# Mutating a minibinder against the HPt domain of CheA

The target was the HPt domain of the chemotaxis protein CheA from Listeria innocua serovar 6a: MTTNMLDLFIEEASEHLQALNDNLLQLEKDPTNGQLVSEIFRSAHTFKGMSATMGFQQVADLTHAMENVLDEVRNNRLAVTEHLVDIIFTCTSHLETMVSDI

The starting design was an 86-residue minibinder: MSMSLEEAEKKLKEKYPDFSVEKFKKLSPEEIAYQLKQFLVDFLKEAREVEAKGDEKEIEEFFAERDEIAYAKKVIMEEILKEKKQ

Predicted structure:
Amino acid sequence: MTTNMLDLFIEEASEHLQALNDNLLQLEKDPTNGQLVSEIFRSAHTFKGMSATMGFQQVADLTHAMENVLDEVRNNRLAVTEHLVDIIFTCTSHLETMVSDI
Amino acid sequence: MSMSLEEAEKKLKEKYPDFSVEKFKKLSPEEIAYQLKQFLVDFLKEAREVEAKGDEKEIEEFFAERDEIAYAKKVIMEEILKEKKQ
Repeated sequence: MTTNMLDLFIEEASEHLQALNDNLLQLEKDPTNGQLVSEIFRSAHTFKGMSATMGFQQVADLTHAMENVLDEVRNNRLAVTEHLVDIIFTCTSHLETMVSDI
Repeated sequence: MSMSLEEAEKKLKEKYPDFSVEKFKKLSPEEIAYQLKQFLVDFLKEAREVEAKGDEKEIEEFFAERDEIAYAKKVIMEEILKEKKQ
């Protein structure tokens, strides 16, 4: 039985992107929940590291920018709005498309 | 609040006069990721500058305008993702 490193990346990356989506939906309903923001940040951080390791630089760069926004929210320097959550959703959806095309 | 694709394009052209949905559709997935990245970078920089000034009315107006632009970008991205094929 043969394990493909790219297939493992796609499977694990998809799990982190799914976690991002699920937690973003919850954050919409509970925008002051710092635990949700921290979980979203950690998922983005892990996904960025995986993407950079695999050499997917544009994926890693977008995720890094998402991390920076989420870090401001986590540190209470930026408020969660519906449209902030929507743009992060849009970025996550585009990342899913890019991963699925690998 | 719902926005048509034509309204979204018009809204983005107010800030980015050379923008068009037709040109955006021709971008590769990597080029789109770069554009989304630049949007987030610019948003965060502008938000910090406006907050540093401390004028509550300007802060409120800034986020209202940027929320509309972010929503317009979302509408366009959703339409493009829907139209893309393998």

The site was mostly helical, with hydrophobic target residues such as L62, M66, V69, I87 and M98 alongside polar E72, H83, D86 and H94, plus a loop carrying R77, L78 and T81. The binder met it with helices 3 and 4.

All structures and binding outcomes here were computed by a model, with nothing measured experimentally. Each mutation was made on the best design so far, called the parent.

## 1. Y34T

Y34T left the binder's predicted hold on the target about as it was. On helix 3, tyrosine and threonine both only grazed target Q58, suggesting that the ring contributed little. The starting design remained the parent.

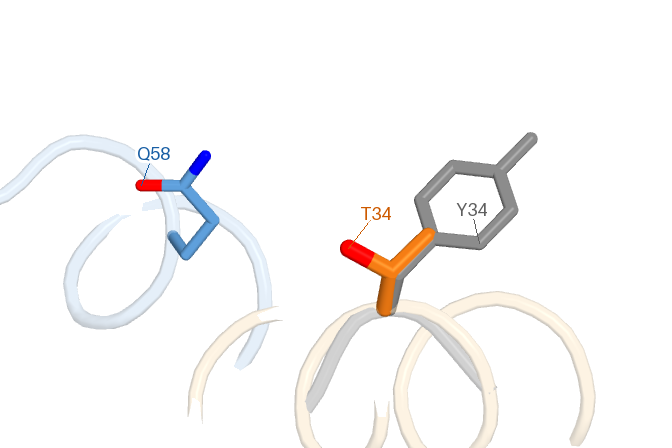
Y34T beside target Q58, with the old side chain gray, the new one orange and target residues blue. Throughout, dashed lines are the polar contacts of just the one model drawn; some don't hold up in repeat predictions, and the text doesn't count them.

## 2. Y71E

With Y71E in place, the binder was predicted to bind worse, and the mutation was dropped. The helix 4 tyrosine had rested against target H83, whereas glutamate found no lasting partner. Binder F43 and F63 also lost target L78, and binder D67 lost target H83. An extra negative charge near target D86 may have unsettled this region.

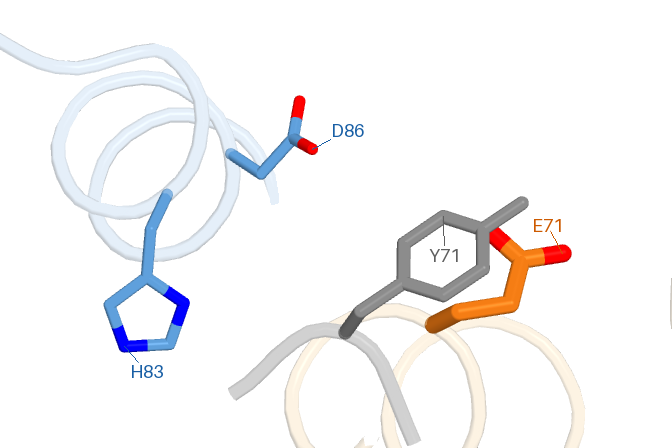
Y71E with target H83 and D86.

## 3. K73M

K73M was tried, and modelled binding rose, making this the new parent. The helix 4 lysine had touched target I87, but methionine made no consistent target contact, so the contacts don't explain the gain. Removing a charge beside a hydrophobic surface may have helped, since charged groups are costly to shield from water.

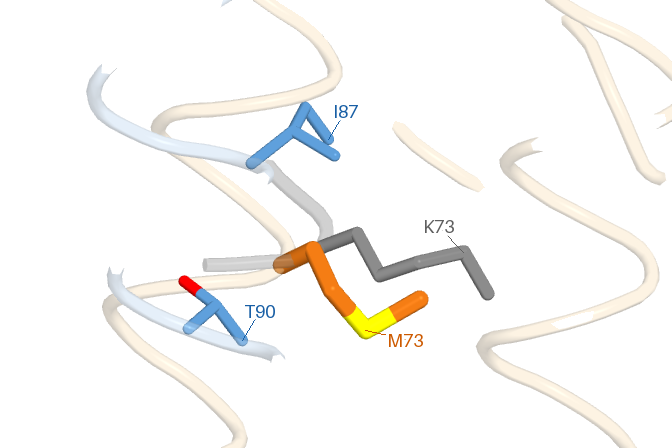
K73M with target I87 and T90.

## 4. P29N

Swapped into the parent, P29N did not appreciably alter predicted binding and was not kept. On helix 3, asparagine preserved the backbone hydrogen bond to target H94, packed against that histidine and hydrogen-bonded to target D101. Such polar contacts may merely replace equally good ones with water.

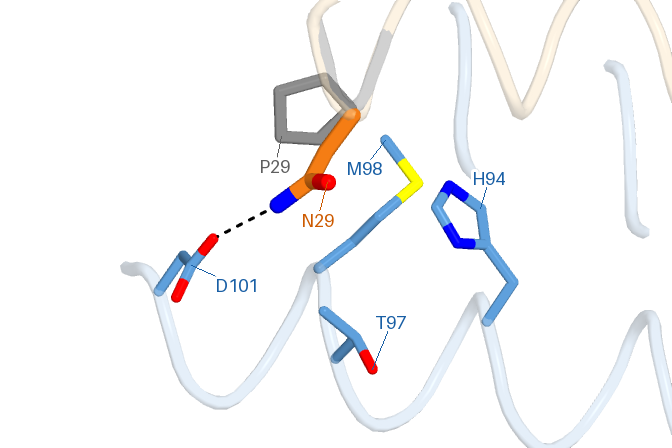
P29N with target H94, T97, M98 and D101.

## 5. F63Y

Variant F63Y behaved in the model much like the parent, which stayed. Either ring on helix 4 lay against target L78, so the added hydroxyl seemed tolerated without being useful.

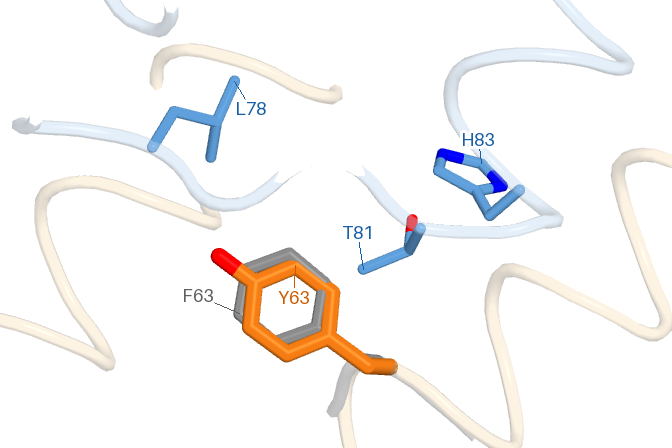
F63Y with target L78, T81 and H83.

## 6. E51M

E51M left the predicted hold far looser and was discarded. The helix 3 glutamate had only brushed target R77, yet with methionine the model could not place the binder reliably. That left no trustworthy new contacts to explain the loss.

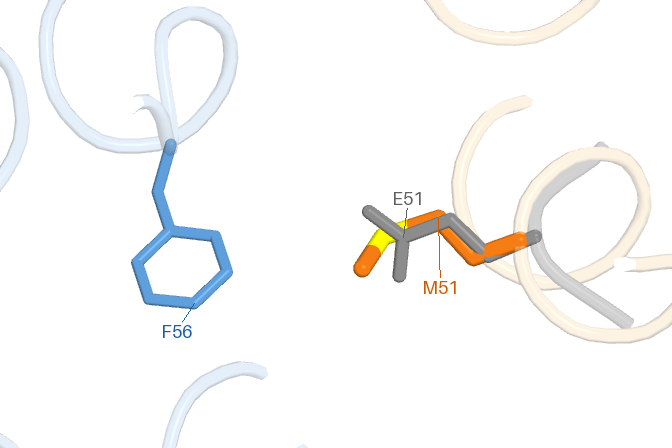
E51M with target F56, the old binder superimposed on the new pose.

## 7. Y71N

With Y71N, the binder was expected to bind about equally well, so tyrosine stayed. In this parent, Y71 had no persistent target contact. Asparagine reached target H83, while binder L40 lost target I87. Set beside Y71E, this hinted that the earlier trouble was the charge more than the missing ring, although the parents differed.

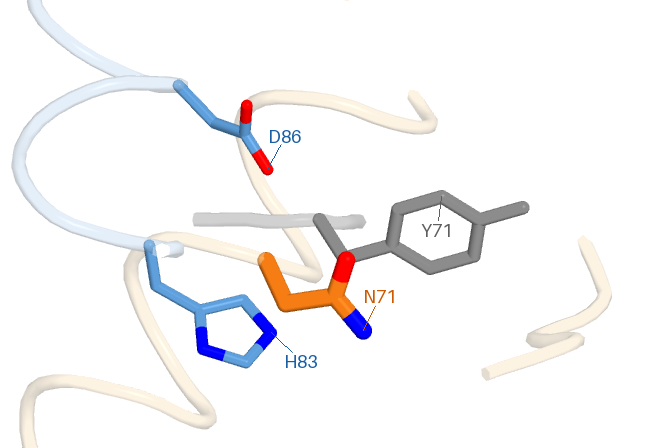
Y71N with target H83 and D86.

## 8. R66F

R66F was tried, and computed binding held roughly steady. The helix 4 arginine had skimmed target H83, and phenylalanine only skimmed target I87, apparently burying too little surface to matter. Arginine was retained.

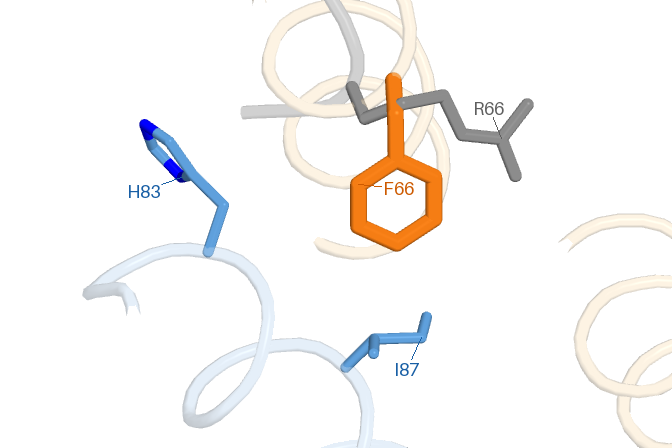
R66F with target H83 and I87.

## 9. F63Q

Introduced into the parent, F63Q made little difference to predicted binding and was not carried forward. The side chain traded target L78 for T81, and binder F43 picked up target L84. An aromatic ring at binder position 63 therefore looked dispensable.

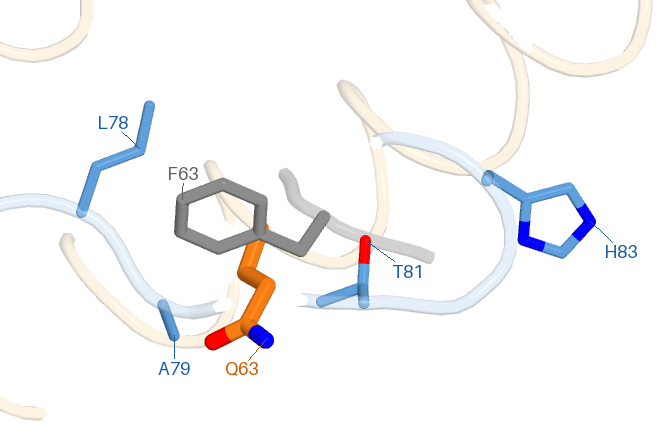
F63Q with target L78, A79, T81 and H83.

## 10. R66L

Variant R66L behaved as a severely compromised binder in the model and was rejected. The faint contact with target H83 disappeared, and binder L40 lost target I87. That second loss had also accompanied the neutral Y71N and F63Q, so the contacts don't account for the drop. Nor does losing the charge, which R66F had tolerated.

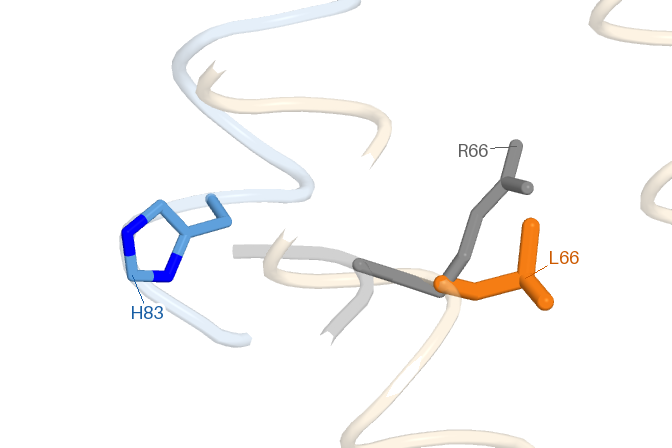
R66L with target H83.

## 11. D67Y

D67Y loosened the predicted hold and was not kept. The helix 4 aspartate had packed against target H83 and hydrogen-bonded to it. Tyrosine spread over target T81, H83 and L84, with its hydrogen bond going to T81. The wider footprint brought no benefit, perhaps because it fitted this corner awkwardly.

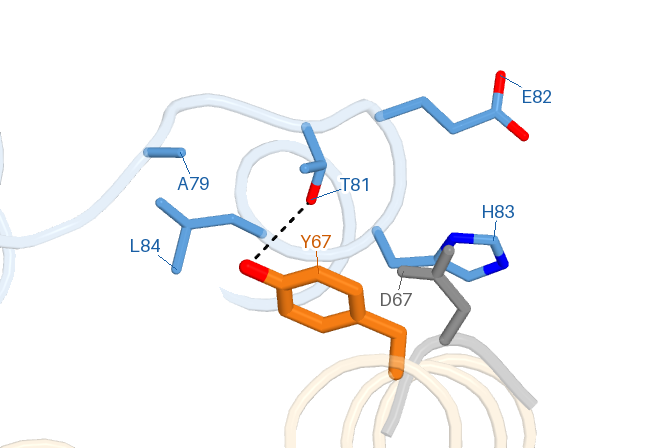
D67Y with target A79, T81, E82, H83 and L84.

## 12. A33V

With A33V in place, the binder was predicted to bind far worse, so alanine stayed. This helix 3 residue had sat against target M98, and valine reached target Q58 and L62 as well. Along the same helix, however, binder E30, F39 and L40 lost target Q58, I87 and V69, respectively. The branched side chain probably acted as a wedge where the helices needed to lie close.

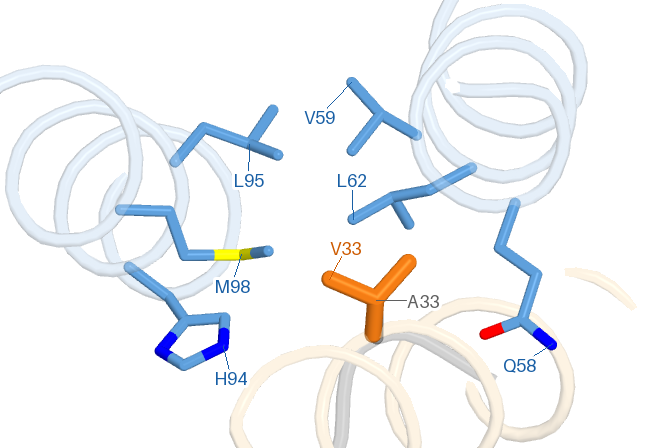
A33V among target Q58, V59, L62, H94, L95 and M98.

## 13. D67W

D67W was tried, and modelled binding rose, so it joined K73M in the parent. Tryptophan gave up the aspartate's hydrogen bond to target H83 and lay against target H83 and L84. Tyrosine had touched both too, so aromatic contact alone was not enough. The shape of the broader indole may have suited this patch better.

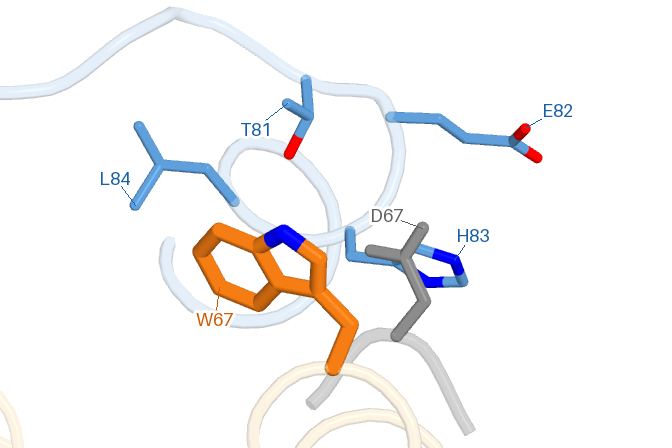
D67W with target T81, E82, H83 and L84.

## 14. W67H

Swapped into the new parent, W67H greatly impaired predicted binding, and tryptophan stayed. Histidine contacted target E82 and H83 and hydrogen-bonded to the latter's backbone, but let go of target L84. The smaller, more polar ring presumably could not replace the indole's nonpolar surface.

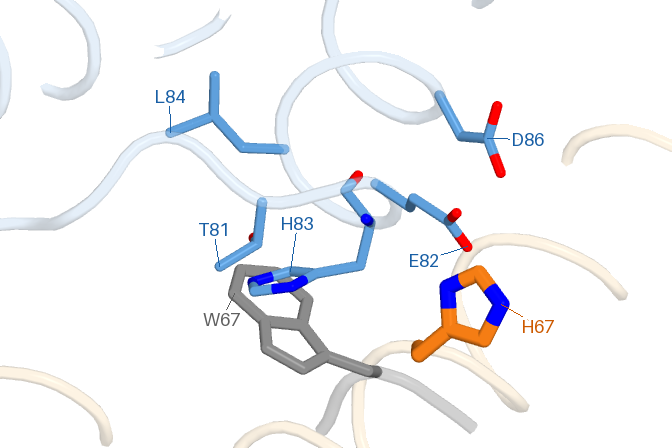
W67H with target T81, E82, H83, L84 and D86.

## 15. E51Q

Variant E51Q behaved as a slightly improved binder in the model and became the parent. Where glutamate had hardly reached target R77, glutamine hydrogen-bonded to its backbone. An amide can donate a hydrogen bond, unlike charged glutamate or methionine, which may explain the small gain.

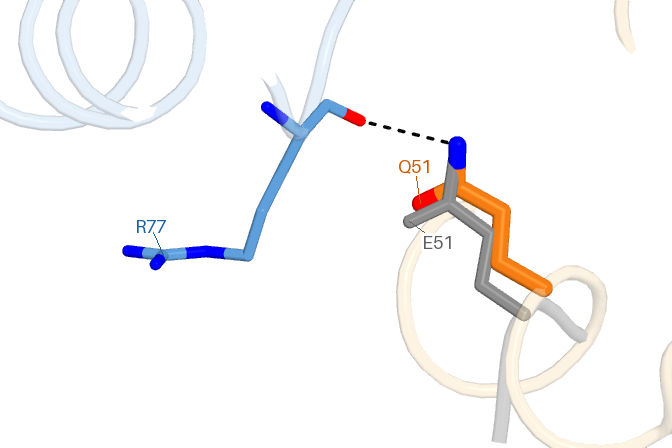
E51Q with target R77.

## 16. I32L

I32L left the predicted hold looser than the parent's and was dropped. Both isomers on helix 3 leaned on target H94, but binder F39 lost target I87, while binder L81 gained target S93. Moving the side chain's branch point may have changed how the helix was seated.

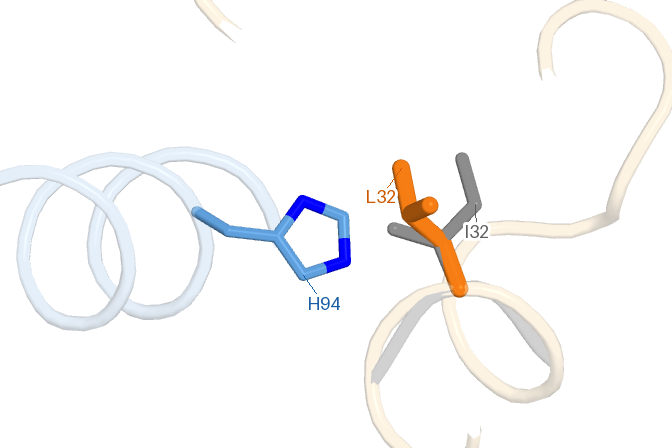
I32L with target H94.

## 17. L81K

With L81K, expected binding was about the same, and the parent stood. The helix 4 leucine had made only glancing contact with target T97, whereas lysine hydrogen-bonded to target S93. Elsewhere some packing was gained, but binder Q51 lost its bond to target R77 and binder W67 lost target L84, so the changes may have cancelled.

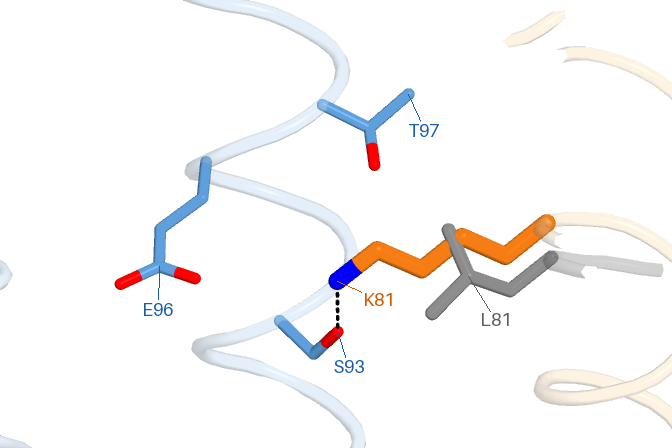
L81K with target S93, E96 and T97.

## The final design and what the target wants

The best design was K73M+D67W+E51Q, predicted to bind far better than the start through a confidently modelled interface: MSMSLEEAEKKLKEKYPDFSVEKFKKLSPEEIAYQLKQFLVDFLKEAREVQAKGDEKEIEEFFAERWEIAYAMKVIMEEILKEKKQ

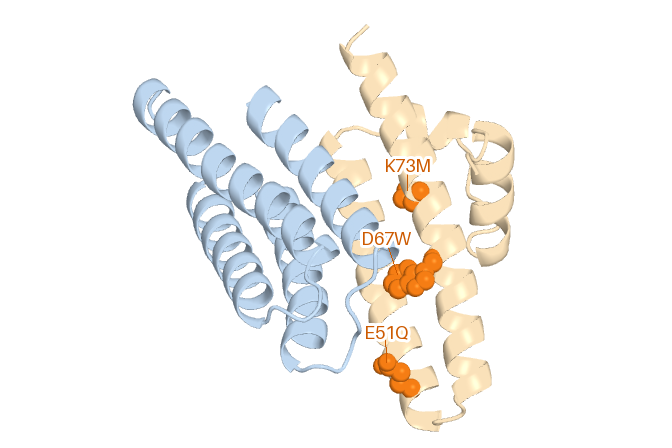
The final complex, with the target pale blue, the binder pale orange and the side chains changed by K73M+D67W+E51Q as orange spheres.

The predictions favored a closely fitting hydrophobic face on binder helix 3. Binder L36 covered target L62, C91 and H94, and binder L40 covered target A65, M66, V69 and C91, with binder F39, F43 and L44 extending the strip and M77 adding packing from helix 4. Salt bridges joined binder R48, K74 and K84 to target E72, D86 and D101, respectively. None of these binder residues was mutated, so their importance is inferred from contacts alone.

Among the tested binder positions, the predictions favored a small alanine at 33, isoleucine at 32, tryptophan at 67 against target H83 and L84, uncharged methionine at 73 and, slightly, an amide at 51 beside the target loop. Binder positions 29, 34, 63 and 81 tolerated the replacements tried. The model argued against valine at 33, leucine at 32 or 66, methionine at 51, glutamate at 71, and tyrosine or histidine at 67. Extra contacts alone were a poor guide, and the fit of each side chain appeared to matter more.